# Mutating a minibinder against swarming motility protein SwrD

The target was swarming motility protein SwrD, from a bioreactor metagenome.

Target sequence: MIELTKMNDEKFFINPNLIEIIENTPDTLITTMSGKKYYVLESVQEVSVKVMEYYQKINMRKAKTKTK

Starting minibinder: SRRLFDRLFDAAIRIAAEIREENGQALSPGEQARQREADRVAREALAREVAGYSPEDIILVLLDYVVGQLGSVSGAEFERADREFQRILRELQQ

This is the structural model for those sequences.
């Protein structure tokens, strides 16, 4: 999961696997596969970095098990 | 271990159901049946995925599962789930 911030400054967590679209409109808009929409304070670039770090963390977990 | 995973997975199901109810999103009987089948399938798939993972990494996988089932969770809901998983881990390590 990644932590994001709603426009009212409230923190929340979402699973990046659920993200279908990330747009700049002019705020960052995340659309999930279920059609739910979140406007977030993070930039598209910041969201992209968080998504990348999430998948890197998953890959590190899998790499640890494969070295055995 | 599979025992740790099953204990954590049971807690994940319970926590997701509790959060749904608290948010006024309790499942209908038909939705509950579909959710039980989805959870049954997910249990076996995730058990295979986490074979050989550290306990901390298993907890991260199950936090991902809870968040995925709900779509999103607040910071307080996330901390509640993590706290319960950490409690279970401590219990089984005694």
């Amino acid at each position: 999961m990644i932590e994001l911030t709603k426009m009212n400054d409230e923190k929340f967590f979402i699973n990046p696997n659920l993200i279908e679209i990330i747009e700049n409109t002019p705020d960052t808009l995340i659309t999930t596969m279920s059609g739910k929409k979140y406007y977030v304070l993070e930039s598209v670039q910041e969201v992209s970095v968080k998504v990348m770090e999430y998948y890197q963390k998953i890959n590190m977990r899998k790499a640890k098990t494969k070295t055995k | 271990s599979r025992r740790l995973f099953d204990r954590l997975f049971d807690a994940a199901i319970r926590i997701a159901a509790e959060i749904r109810e608290e948010n006024g999103q309790a499942l209908s009987p038909g939705e509950q049946a579909r959710q039980r089948e989805a959870d049954r399938v997910a249990r076996e798939a995730l058990a295979r995925e986490v074979a050989g993972y550290s306990p901390e990494d298993i907890i991260l996988v199950l936090l991902d599962y809870v968040v995925g089932q709900l779509g999103s969770v607040s910071g307080a809901e996330f901390e509640r789930a993590d706290r319960e998983f950490q409690r279970i881990l401590r219990e089984l390590q005694q």

All structures and outcomes described here were computed from predicted models of the interface, and none was measured.

## 1. Y53F

Computed binding went down with Y53F. Tyr53, in a binder loop, had rested against the target's helical residues Arg61, Lys62 and Thr65. Phenylalanine kept the ring without the hydroxyl, and the mutant could not be placed reliably on the target. The hydroxyl may have suited those polar neighbours in this particular arrangement. The starting design remained the baseline.

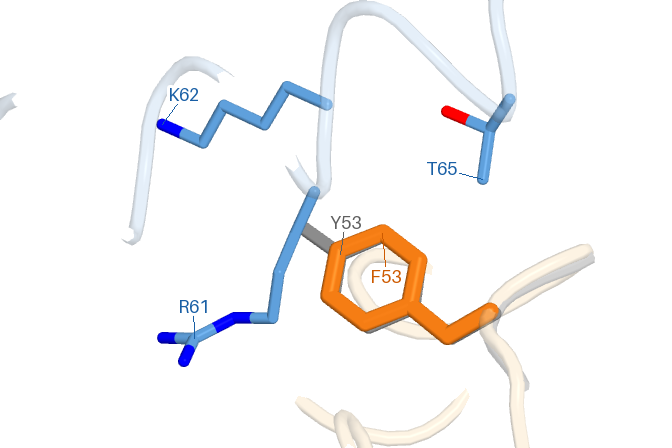
Y53F overlaid on the earlier design's pose, with the old side chain gray, the new one orange and target residues Arg61, Lys62 and Thr65 blue. Throughout, dashed lines are the polar contacts of just the one model drawn; some don't hold up in repeat predictions, and the text doesn't count them.

## 2. G71F

The G71F mutant came out behind in the prediction. The binder's loop residue Gly71 had only grazed target Phe13, Ile14, Leu18 and Tyr38. Despite those hydrophobic surroundings, adding a ring left the binding mode uncertain, perhaps because space was short or the loop needed glycine's backbone freedom.

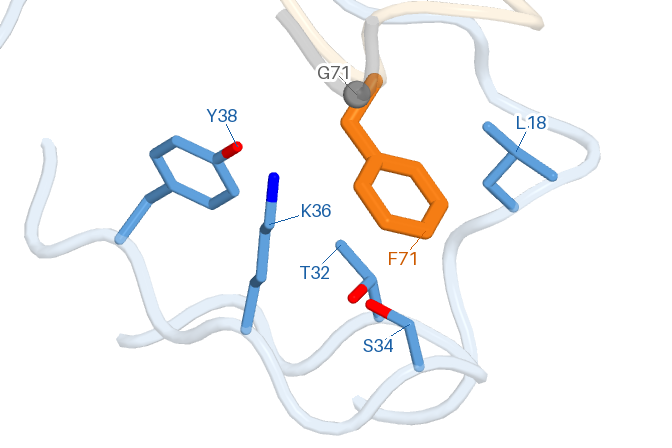
G71F with target residues Leu18, Thr32, Ser34, Lys36 and Tyr38.

## 3. L63T

L63T, in binder helix 3, was predicted to be harmful. Leucine had lain against target Met1, and no dependable complex emerged with threonine. A shorter, more polar side chain would probably cover methionine less well, and threonine is also less at home in a helix.

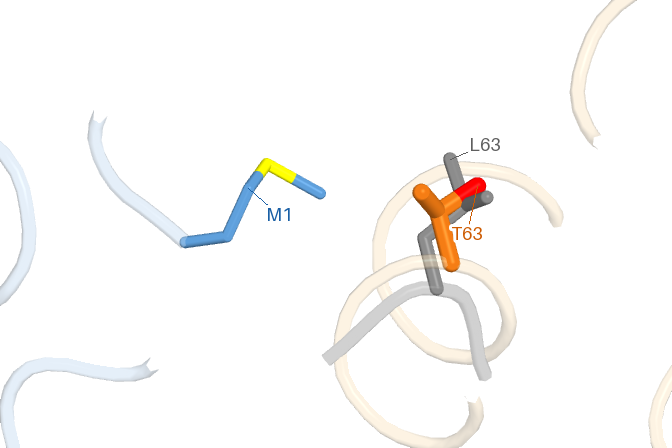
L63T beside target Met1.

## 4. D57S

The modelled interface deteriorated with D57S. Asp57, on binder helix 3, had touched target Arg61 and formed a salt bridge with target Lys64. The serine mutant had no well-defined position on the target, plausibly because it gave up a negative charge facing this basic stretch.

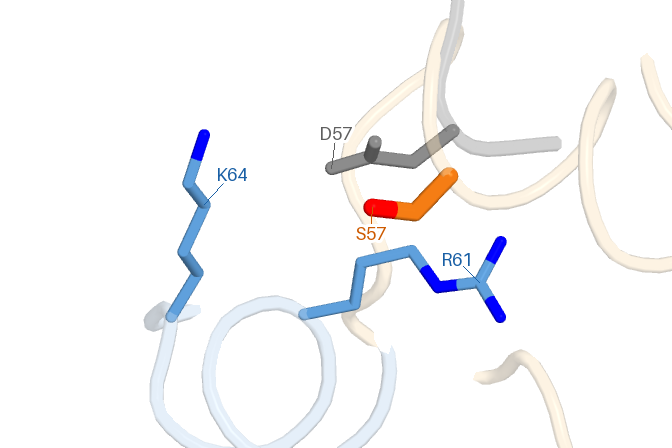
D57S with target Arg61 and Lys64.

## 5. V61F

V61F was expected to give a weaker binder. The binder's Val61, in helix 3, had made only glancing contact with the target's Arg61. An aromatic ring can stack on arginine, but the model offered no trustworthy arrangement, so the extra bulk may not have fitted.

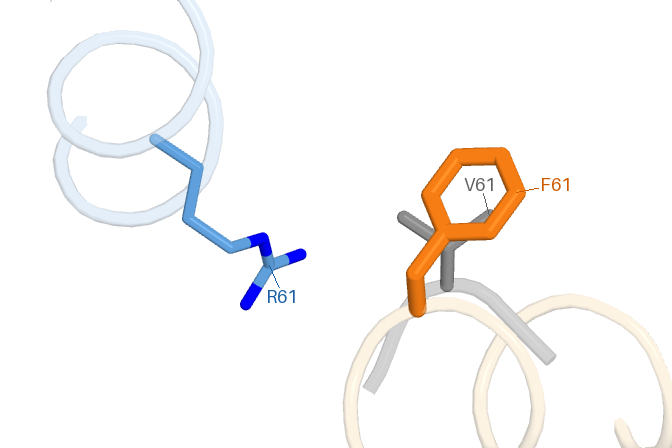
The binder's V61F mutation beside the target's Arg61.

## 6. D64Y

D64Y lowered computed binding. From helix 3, binder Asp64 had hydrogen-bonded to the target's Met1 backbone and Tyr54, packing against both residues. It also made a salt bridge to target Arg61 and, through its own backbone, a hydrogen bond to target Asn15. With tyrosine the docking became uncertain; a large neutral ring was probably a poor substitute for a compact carboxylate in this network.

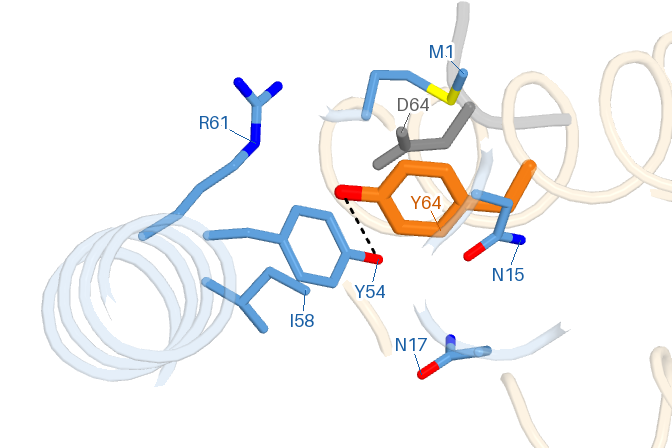
D64Y among target Met1, Asn15, Asn17, Tyr54, Ile58 and Arg61.

## 7. G71M

The prediction put G71M behind the baseline, which was still the starting design. Glycine's faint contacts with target Phe13, Ile14, Leu18 and Tyr38 gave way to a poorly determined complex. Since flexible methionine and rigid phenylalanine both fell short, this binder loop position may have had little tolerance for any large side chain.

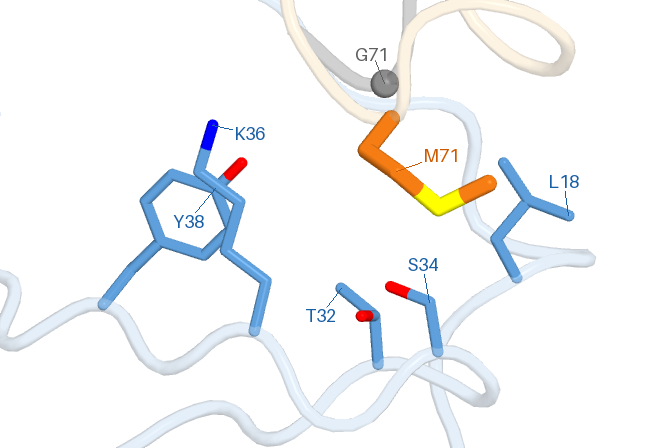
G71M with target Leu18, Thr32, Ser34, Lys36 and Tyr38.

## 8. S72V

Computed binding went up with S72V, and this mutant became the baseline. Ser72, on binder strand 1, had touched target Tyr38 and hydrogen-bonded to it. Valine gave up that bond but stayed against Tyr38 and also reached Phe12 and Ile14, all on target strands. A β-branched hydrophobic residue suits both a strand backbone and a nonpolar patch, which likely explains the gain.

Elsewhere, binder Tyr53 lost contact with target Thr65, and binder Asp57 lost both its packing against target Arg61 and its salt bridge to target Lys64. Those interactions were apparently dispensable once valine was present.

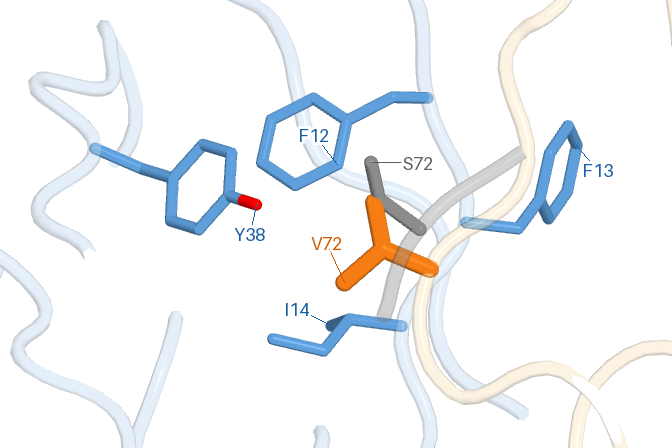
S72V with target Phe12, Phe13, Ile14 and Tyr38.

## 9. L63F

Added to the S72V baseline, L63F was predicted to be very harmful. Binder Leu63 by now only brushed target Met1, yet phenylalanine left no credible bound arrangement. So light a contact does not explain so large a drop. Taken with L63T, the result suggests that leucine's shape or helical preference mattered to helix 3.

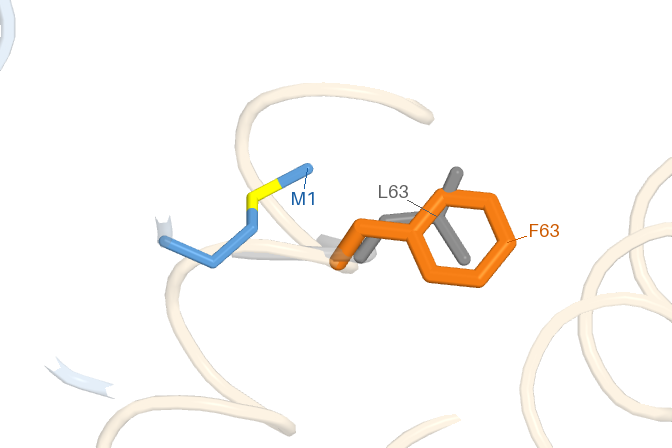
L63F superimposed on the earlier design's pose, beside target Met1.

## 10. V73W

With V73W, the modelled interface deteriorated sharply. Val73, on binder strand 1, had paired with target Phe13 through a main-chain hydrogen bond, and the tryptophan mutant could not be docked with any certainty. Tryptophan can make the same backbone bond in principle, so its bulk presumably kept the strands from lining up.

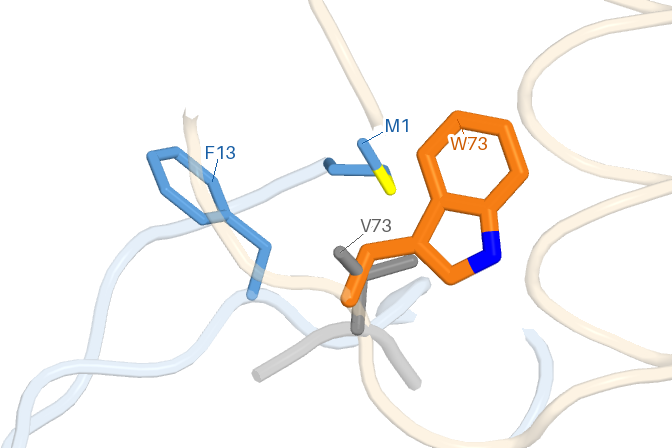
V73W with target Met1 and Phe13.

## 11. Y53F

On the S72V baseline, Y53F came out far ahead in the prediction and was carried forward. Binder Tyr53 had been left in marginal contact with target Arg61, whereas phenylalanine settled against it. Glu49, on binder helix 2, also gained contact with target Thr65.

The same mutation had lowered computed binding in the starting design, where tyrosine was more fully engaged with the target helix. S72V had loosened that engagement, and removing the hydroxyl may then have let the ring sit closer to the arginine without burying a polar group. The effect of the mutation depended on the sequence around it.

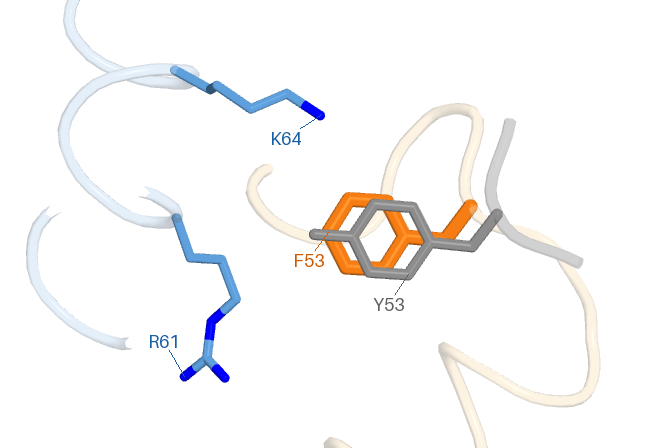
Y53F with target Arg61 and Lys64.

## 12. E49Y

E49Y was expected to be a much weaker binder than the S72V+Y53F baseline. Glu49, on binder helix 2, had lain against target Arg61 and Thr65, with a salt bridge to the arginine. Tyrosine gave no reliable complex. Loss of the charge pair is a likely cause, although the added bulk could also have contributed.

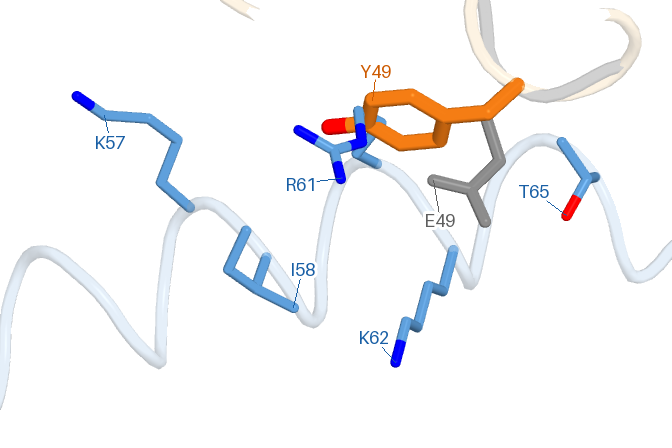
E49Y laid onto the earlier design's pose, with target Lys57, Ile58, Arg61, Lys62 and Thr65.

## 13. V72W

Computed binding fell steeply with V72W. Binder Val72 had fitted against target Phe12, Ile14 and Tyr38, while the tryptophan mutant's placement was unresolved. Hydrophobicity alone was evidently not enough here, and the indole was probably too large to fit while the strands stayed paired.

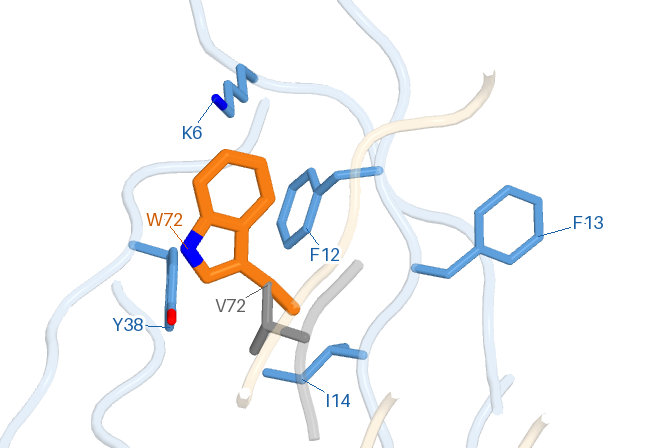
V72W among target Lys6, Phe12, Phe13, Ile14 and Tyr38.

## 14. F78Y

The F78Y mutant fell far behind in the prediction. Phe78, on binder helix 4, had covered target Met1 and Phe13, and the added hydroxyl was enough to leave the complex in doubt. Burying that group against nonpolar side chains, without a hydrogen-bond partner, may have been costly.

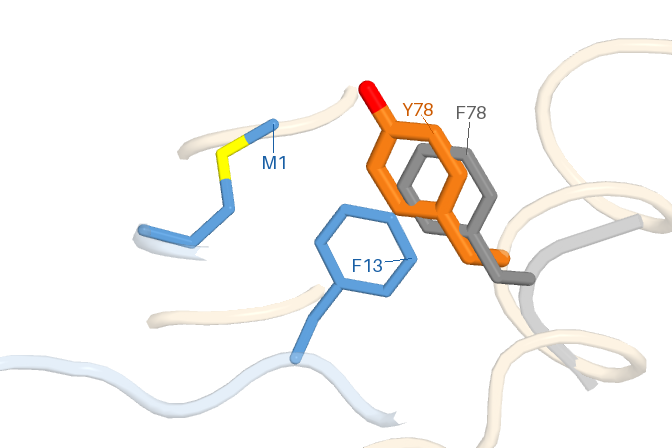
F78Y beside target Met1 and Phe13.

## 15. D64N

D64N was predicted to be strongly harmful. In this baseline, binder Asp64 still contacted target Met1 and Tyr54, hydrogen-bonding to the Met1 backbone and to the tyrosine. Asparagine is almost the same size, yet it produced no convincing binding mode. That points to the carboxylate itself, which may have been favored by the positively charged amino terminus at Met1 of the modelled target chain.

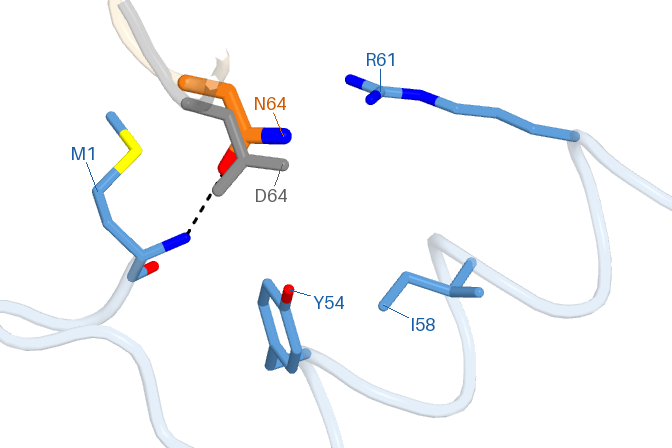
D64N with target Met1, Tyr54, Ile58 and Arg61.

## 16. V72A

The modelled interface deteriorated greatly with V72A. Alanine on the binder strand still touched target Ile14 but no longer reached Phe12 or Tyr38, and binder Glu49 lost contact with target Thr65. A methyl group seemed too small to cover the patch. With serine small and polar and tryptophan bulky, valine appeared the best matched of the residues tried.

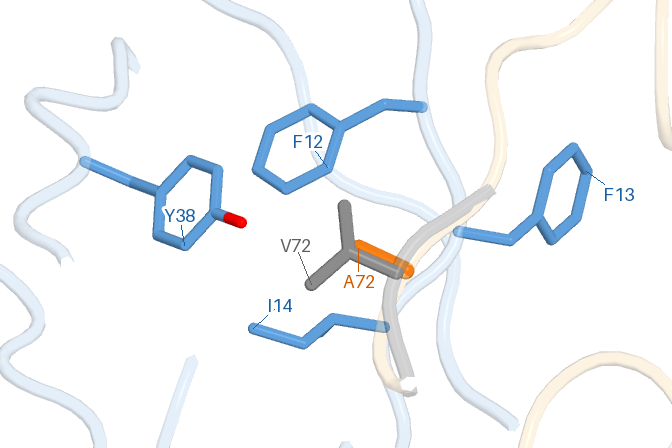
V72A with target Phe12, Phe13, Ile14 and Tyr38.

## 17. D64Q

D64Q brought a large drop in computed binding, leaving S72V+Y53F as the baseline. Where binder Asp64 had bonded to the target's Met1 backbone and Tyr54, glutamine yielded no dependable geometry. Tyrosine, asparagine and glutamine differ in shape but all lack the negative charge, which supports the inference that this position needed it.

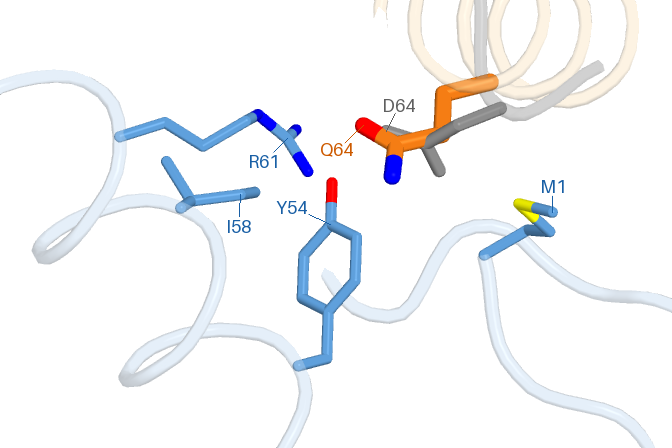
D64Q with target Met1, Tyr54, Ile58 and Arg61.

## 18. G68E

G68E was expected to give a stronger binder, and it was kept. Gly68, on binder helix 3, had offered a backbone hydrogen bond to target Asn15. Glutamate preserved it, packed against Asn15 and added a hydrogen bond to target Tyr54.

Binder Asp64 meanwhile lost its hydrogen bond and packing with Tyr54 but stayed on target Met1. Dividing these partners between neighbouring turns of the helix may have given each carboxylate a better geometry. Replacing glycine could also have steadied the helix.

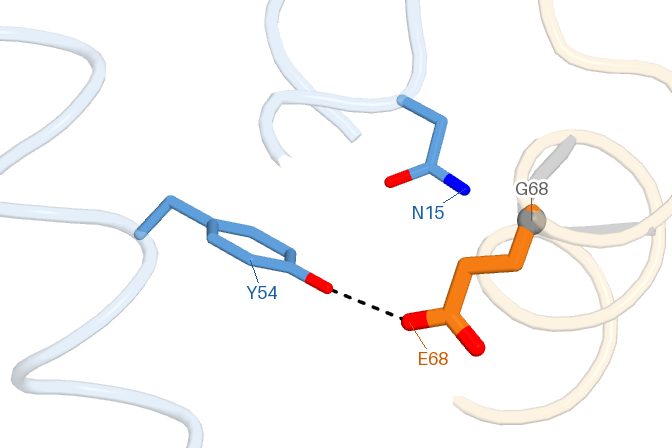
G68E with target Asn15 and Tyr54.

## The final design

The best design was S72V+Y53F+G68E. It came out far ahead of the starting minibinder in the prediction, and its interface was modelled with confidence.

Final sequence: SRRLFDRLFDAAIRIAAEIREENGQALSPGEQARQREADRVAREALAREVAGFSPEDIILVLLDYVVEQLGVVSGAEFERADREFQRILRELQQ

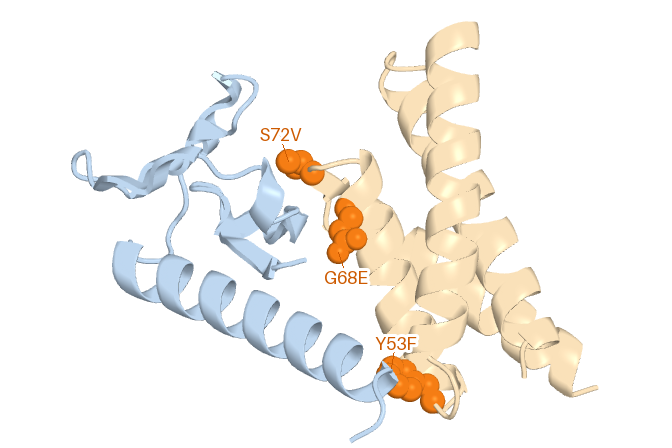
The whole final complex, with the target pale blue, the binder pale orange and the side chains that differ from the start as orange spheres.

## What SwrD wants from a binder

The predictions favored a binder that ran its backbone alongside the target's, with binder Gly71, Val73 and Gly75 making main-chain hydrogen bonds to target Asn15, Phe13 and Lys11, respectively. Around this pairing they favored well-fitted nonpolar side chains: valine at binder position 72 against target Phe12, Ile14 and Tyr38, and phenylalanine at 78 against target Met1 and Phe13. Binder Val67 also packed against target Met1, Phe13 and Ile14, although it was never varied.

At the polar sites, the models preferred acidic binder residues: Asp64 at the backbone of target Met1, Glu68 at target Asn15 and Tyr54, and Glu49 at target Arg61 and Thr65. Binder Val61 and Phe53 lay against that same arginine, with phenylalanine preferred at 53 only once Val72 was in place.

The changes to avoid in the binder, according to the predictions, were large side chains at 61, 71, 72 and 73, alanine or serine at 72, a ring hydroxyl at 78, threonine or phenylalanine in place of Leu63, and the neutral replacements tried for Glu49 and Asp64. Serine at 57 was also disfavored, though it was tested only in the starting design, where the aspartate still formed a salt bridge.